# A helical minibinder against the VOC domain of metapyrocatechase

The site on the VOC domain of *Pseudomonas putida* metapyrocatechase posed a problem of mixed chemistry. Aliphatic and aromatic side chains lay among charged groups and exposed backbone, so a binder had to cover nonpolar surface while leaving polar atoms paired or solvated.

The target sequence was: RPGHVQLRVLDMSKALEHYVELLGLIEMDRDDQGRVYLKAWTEVDKFSLVLREADEPGMDFMGFKVVDEDALRQLERDLMAYGCAVEQLPAGELNSCGRRVRFQAPSGHHFELYAD

The starting minibinder, of 88 residues, was: GAEEELEREFRRLRREALRVVREIREGDYDPEEVVEAWDNLFIGFPLLMVEVEERGVEIPFEVIREFARAYRKLRRLIEENPEIRAYL

Folding the sequences together gives this model.
């Protein structure tokens, strides 16, 4: 299921005006890389929007939560068997998120899988 | 042009949000389909905003505000409905 997306924005203050002030999303966290973590509901572990300020706008990656670590390992193996280049990201690189398995779709967009 | 095209997309997202609000209020909905529609709106709006920046165009604030009103209305209805929240 969809779990998060990380977006590049040109102006963080303007982005927060739209997402927090206008849409009413809730800022849950910030990290030492300057990323801002937003959610629709504080009590639900459902879909986060992660923003970082950058010189070019775009989507860094979209993450999908899988049921558990065994499922993640199986999907990682399946991706490699299909010929995808797979990158591992350690637990905690994204706040409150376990290890992530990143791959690139034929479109060039990056997707990630994670269990926790 | 690009401005008009993107404004149409924001208005489409607004219409989708309002359609789902109406279905919930009328009691004619499937909770799982509501959550799916919510997910599409939750990601669809930020991707449109990124596209606005990528194309270097300006979207009237009122277009964004109108979507935001519909979005918040749907969020509140989901928040108030335990049957729907079970699929979040």
């Amino acid at each position: 299921r969809p779990g998060h997306v990380q977006l590049r924005v040109l102006d963080m203050s303007k982005a927060l005006e739209h997402y927090v002030e206008l849409l009413g999303l809730i800022e849950m966290d910030r990290d030492d890389q300057g990323r801002v973590y937003l959610k629709a509901w504080t009590e639900v572990d459902k879909f986060s929007l992660v923003l970082r300020e950058a010189d070019e706008p775009g989507m860094d990656f979209m993450g999908f939560k899988v049921v558990d670590e065994d499922a993640l390992r199986q999907l990682e193996r399946d991706l490699m068997a299909y010929g995808c280049a797979v990158e591992q990201l350690p637990a905690g690189e994204l706040n409150s998120c376990g290890r992530r398995v990143r791959f690139q779709a034929p479109s060039g967009h990056h997707f990630e899988l994670y269990a926790d | 042009g690009a401005e008009e095209e993107l404004e149409r997309e924001f208005r489409r997202l607004r219409r989708e949000a309002l359609r789902v609000v109406r279905e919930i209020r009328e009691g004619d909905y499937d909770p799982e389909e509501v959550v799916e529609a919510w997910d599409n709106l939750f990601i669809g709006f930020p991707l449109l905003m990124v596209e606005v920046e990528e194309r270097g165009v300006e979207i009237p604030f009122e277009v964004i505000r109108e979507f935001a009103r519909a979005y918040r209305k749907l969020r509140r209805l989901i928040e108030e409905n335990p049957e729907i929240r079970a699929y979040l």

The binder faced the site mainly with its second and third helices. Each design was made from, and compared with, the best one so far, called the reference. All structures and outcomes were computed, and none was confirmed by experiment.

## Phe42Leu

Phe42, in the binder's second helix, lay against target Leu25, Ala40, Phe47 and Leu49. Predicted engagement of the target by the Phe42Leu variant persisted essentially unchanged, and the reference was kept. Leucine reached only Leu25 and Phe47, which suggested that a smaller nonpolar side chain could suffice.

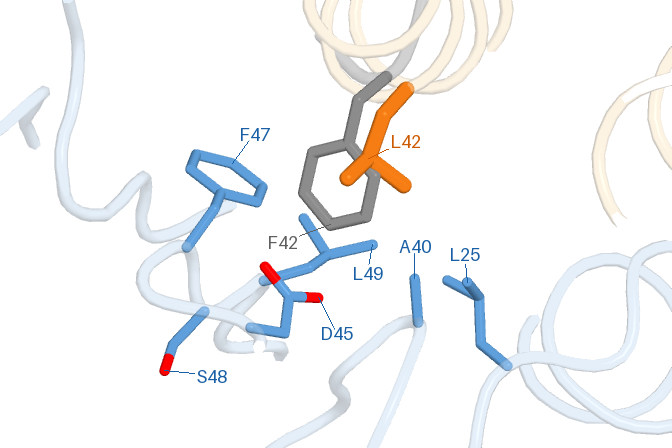
Phe42Leu beside target Leu25, Ala40, Phe47 and Leu49, with the old side chain gray, the new one orange and target residues blue. In every panel, a dashed line is a polar contact in that particular model; the text follows the consensus of the predictions, so the two can differ.

## Pro46Ala

One turn along, binder Pro46 touched target Tyr19 and Leu49. Relative to the reference, Pro46Ala gave an equivalent predicted binder and was not adopted. Alanine kept only Tyr19, while binder Glu53 gained a hydrogen bond to the backbone of target Leu10. Gains and losses may have cancelled.

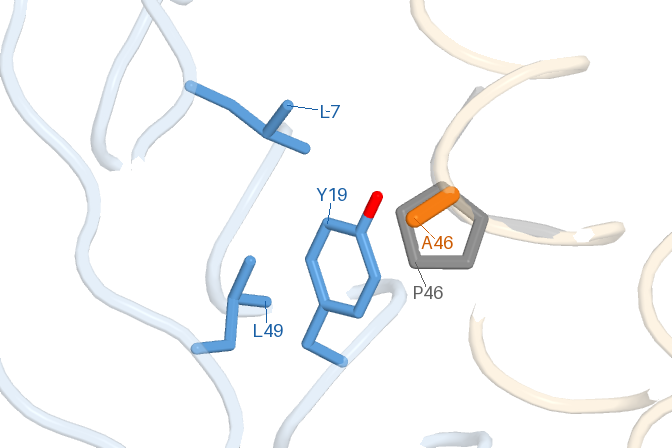
Pro46Ala with target Leu7, Tyr19 and Leu49.

## Leu88Val

The binder's terminal Leu88 rested on target Trp41, Val44 and Lys46. Leu88Val was predicted to be neutral for binding and was set aside. The shorter valine gave up Lys46 but retained both nonpolar partners, which was apparently enough.

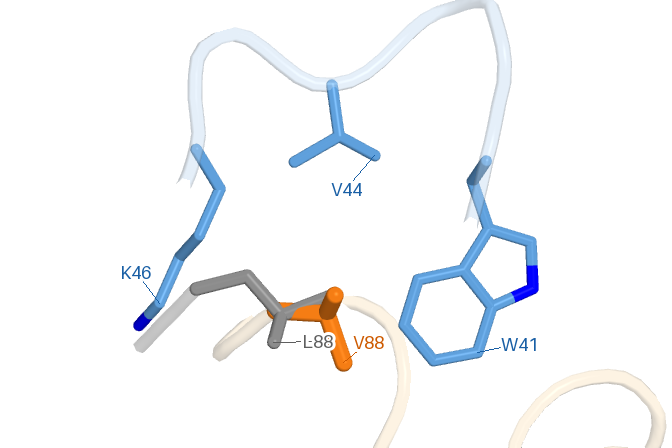
Leu88Val with target Trp41, Val44 and Lys46.

## Glu36Asp, Asp39Leu and Met49Leu

In the binder's second helix, Glu36 had no steady partner, Asp39 formed a salt bridge with target Lys46, and Met49 met target His18. Introduced together, Glu36Asp, Asp39Leu and Met49Leu compromised the computed affinity, so the reference stood.

Asp36 grazed target Arg1, Leu39 covered target Pro2 and Phe47, and Leu49 met target His18 and Tyr19. The new packing may not have repaid the loss of the salt bridge and of contacts elsewhere, but no single mutation could be blamed.

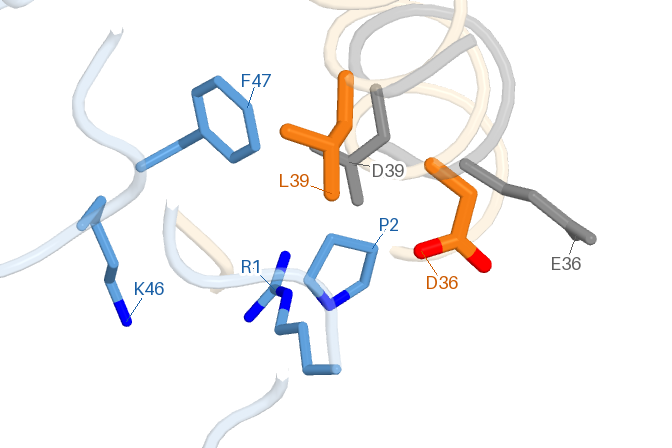
Asp39Leu and Glu36Asp with target Arg1, Pro2, Lys46 and Phe47.

## Asp39Ile

Binder Asp39, the partner of target Lys46, was next changed alone. Asp39Ile was likely a slight setback and was dropped. Isoleucine found no lasting contact, so the ion pair seemed to have been surrendered for little in return.

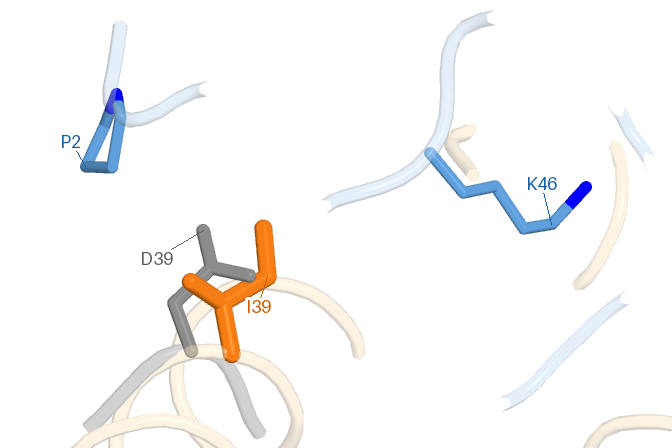
Asp39Ile with target Pro2 and Lys46.

## Trp38Gln

Trp38, in the binder's second helix, leaned on Ala40 and Trp41 in a target loop. Modelled engagement by the Trp38Gln variant waned, and the reference remained. Glutamine still reached Trp41 but lost Ala40. A flexible, polar amide was probably a poor substitute for a broad aromatic face on this nonpolar patch.

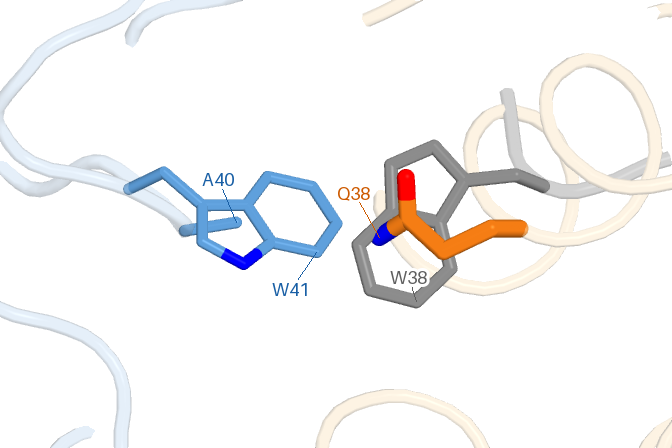
Trp38Gln with target Ala40 and Trp41.

## Arg75Ala

From the binder's third helix, Arg75 hydrogen-bonded to the backbone of target Gly24 and lay along target Trp41. Arg75Ala made a poorer predicted binder than the reference and was discarded. Alanine lost the hydrogen bond and scarcely reached Trp41, its methyl group plausibly being too small to cover the indole ring.

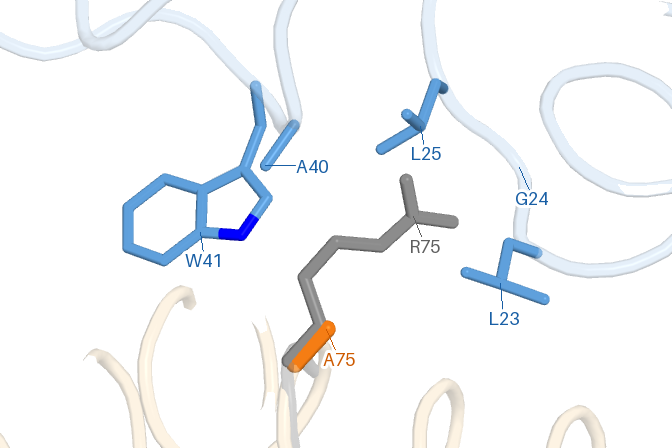
Arg75Ala with target Gly24, Ala40 and Trp41.

## Arg72Leu, Arg75Val and Ile78Met

Binder Arg72 bonded to the backbone of target Leu22 and touched target Leu23. Binder Arg75 and Ile78 both met target Trp41, with Arg75 also bonding to target Gly24. The combination of Arg72Leu, Arg75Val and Ile78Met was predicted to be neutral for binding and was not retained.

Both hydrogen bonds vanished and Leu72 only brushed its partners, yet Val75 and Met78 stayed against Trp41. Set beside Arg75Ala, this hinted that packing mattered more than hydrogen bonding at position 75, although the accompanying mutations could have compensated.

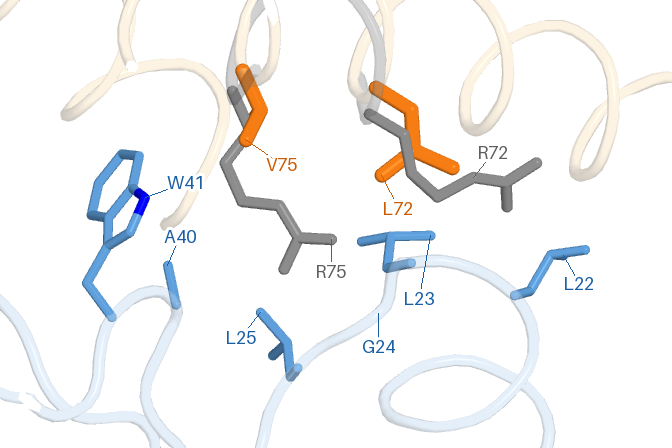
Arg75Val and Arg72Leu with target Leu22, Leu23, Gly24 and Trp41.

## Tyr71Phe

Tyr71, in the binder's third helix, sat against target Leu23. Tyr71Phe gave a slightly improved predicted affinity, and this design became the reference. Phenylalanine touched target Leu25 as well as Leu23, and a ring without a hydroxyl may have suited the two leucines better. Elsewhere, binder Asp39 moved its salt bridge from target Lys46 to Arg1.

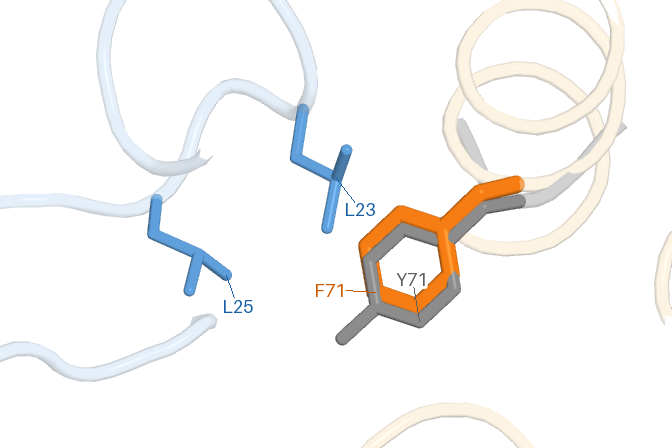
Tyr71Phe with target Leu23 and Leu25.

## Trp38Phe, Asp39Leu and Phe42Leu

In the new reference, binder Trp38 met target Ala40 and Trp41, binder Asp39 paired with target Arg1, and binder Phe42 touched target Leu25, Ala40 and Phe47. Together, Trp38Phe, Asp39Leu and Phe42Leu were likely a slight improvement, and all three were carried forward.

Phe38 preserved both of the tryptophan's contacts, Leu39 exchanged the salt bridge for contact with target Phe47, and Leu42 held target Leu25 and Phe47. The three may have formed a better-fitting nonpolar surface, though their separate contributions remained unresolved.

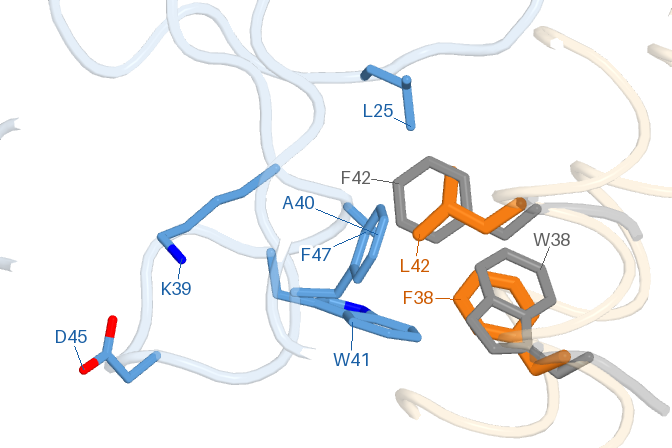
Phe42Leu and Trp38Phe with target Leu25, Ala40, Trp41 and Phe47.

## Pro46Ala alongside Leu42

Binder Pro46 still touched target Tyr19 and Leu49 when Pro46Ala was tried again. Predicted engagement intensified, and the variant became the reference. Alanine kept Tyr19, and binder Glu53 bonded to the backbone of target Leu10.

Both features had also appeared in the earlier, neutral design, so they did not explain the difference. Alanine generally suits a helix better than proline, and perhaps that advantage emerged only with the altered neighbours.

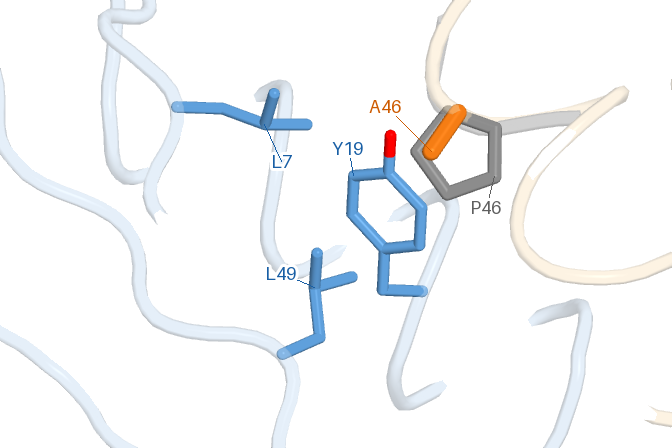
Pro46Ala beside target Leu7, Tyr19 and Leu49.

## Leu39His

Binder Leu39 now lay against target Arg1 and Phe47. Relative to the reference, Leu39His made a poorer binder in the prediction and was rejected. Histidine touched target Arg1, Pro2 and Gly3, hydrogen-bonding to the backbone of the latter two. However, binder residues 39, 42 and 43 all lost target Phe47. The new bonds, formed in competition with water, probably could not make up for uncovering that ring.

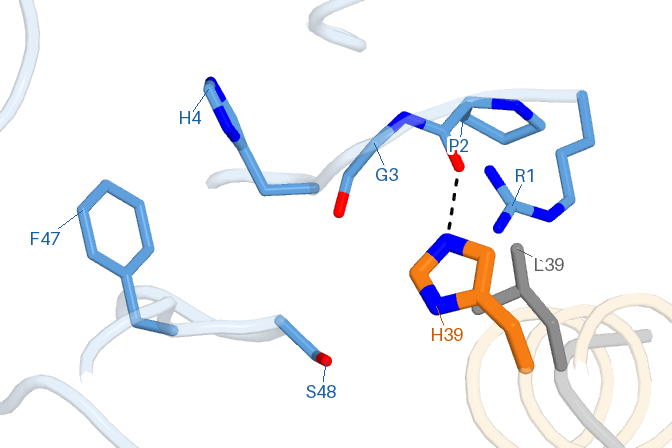
Leu39His with target Arg1, Pro2, Gly3 and Phe47.

## Met49Tyr

Binder Met49 contacted target His18. Met49Tyr was computed to be neutral for binding, leaving the reference in place. Tyrosine kept His18, reached target Ala15 and hydrogen-bonded to its backbone. The cost of desolvating the hydroxyl may have offset these additions.

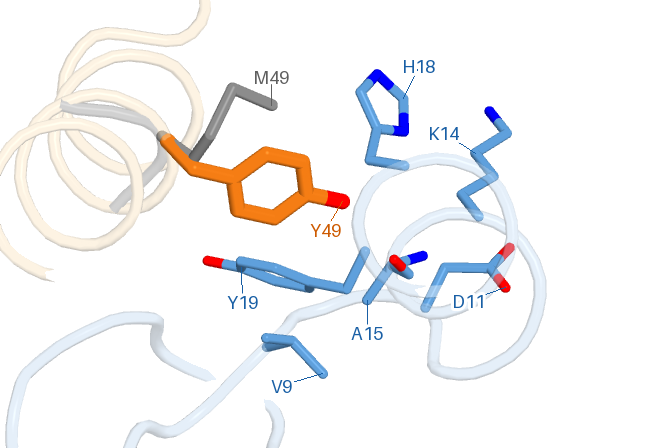
Met49Tyr with target Ala15, His18 and Tyr19.

## Met49Tyr, Val50Phe and Phe67Tyr

Binder Met49 met target His18, binder Val50 fitted against target Leu7 and Gly58, and Phe67 in the binder's third helix touched target Leu23. Introducing Met49Tyr, Val50Phe and Phe67Tyr severely compromised the predicted affinity, and none was kept.

Tyr49 retained His18, Phe50 lay on target Pro57 and Gly58 without reaching Leu7, and Tyr67 had no stable contact. Binder Glu53 also lost its backbone hydrogen bond. Since Met49Tyr alone had been neutral, bulk at position 50 or polarity at 67 was the likelier cause, but neither was tested separately.

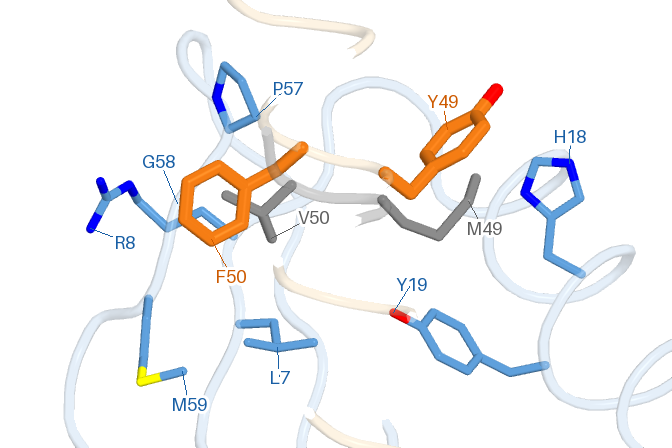
Val50Phe and Met49Tyr with target Leu7, His18, Pro57 and Gly58.

## The resulting binder

The best design combined Trp38Phe, Asp39Leu, Phe42Leu, Pro46Ala and Tyr71Phe. Its interface was modelled with confidence, and it was predicted to bind far better than the starting design.

Its sequence was: GAEEELEREFRRLRREALRVVREIREGDYDPEEVVEAFLNLLIGFALLMVEVEERGVEIPFEVIREFARAFRKLRRLIEENPEIRAYL

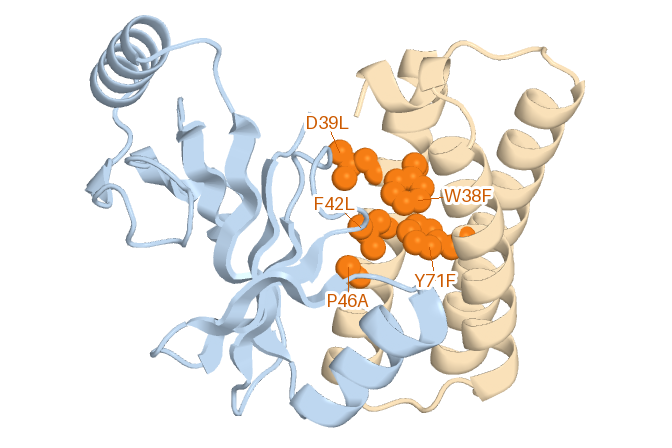
The final complex, with the target pale blue, the binder pale orange and side chains that differ from the start as orange spheres.

## What the predictions favored

The predictions favored a largely nonpolar face spread over two helices. On the binder's second helix, this meant an aromatic ring at 38 against target Ala40 and Trp41, and aliphatic side chains at 39, 42 and 43 around target Phe47. In that setting, alanine was preferred at 46, beside target Tyr19. On the third helix, they slightly favored phenylalanine at 71 near target Leu23, and called for enough side chain at 75 to cover target Trp41. Binder positions 49 and 88 tolerated tyrosine and valine, respectively.

The binder changes to avoid were glutamine at 38, alanine at 75, histidine or, more mildly, isoleucine at 39, and the combination that included phenylalanine at 50 and tyrosine at 67. Added hydrogen bonds did not reliably raise predicted affinity, and preserving the packing on target Trp41 and Phe47 appeared to be the safer course.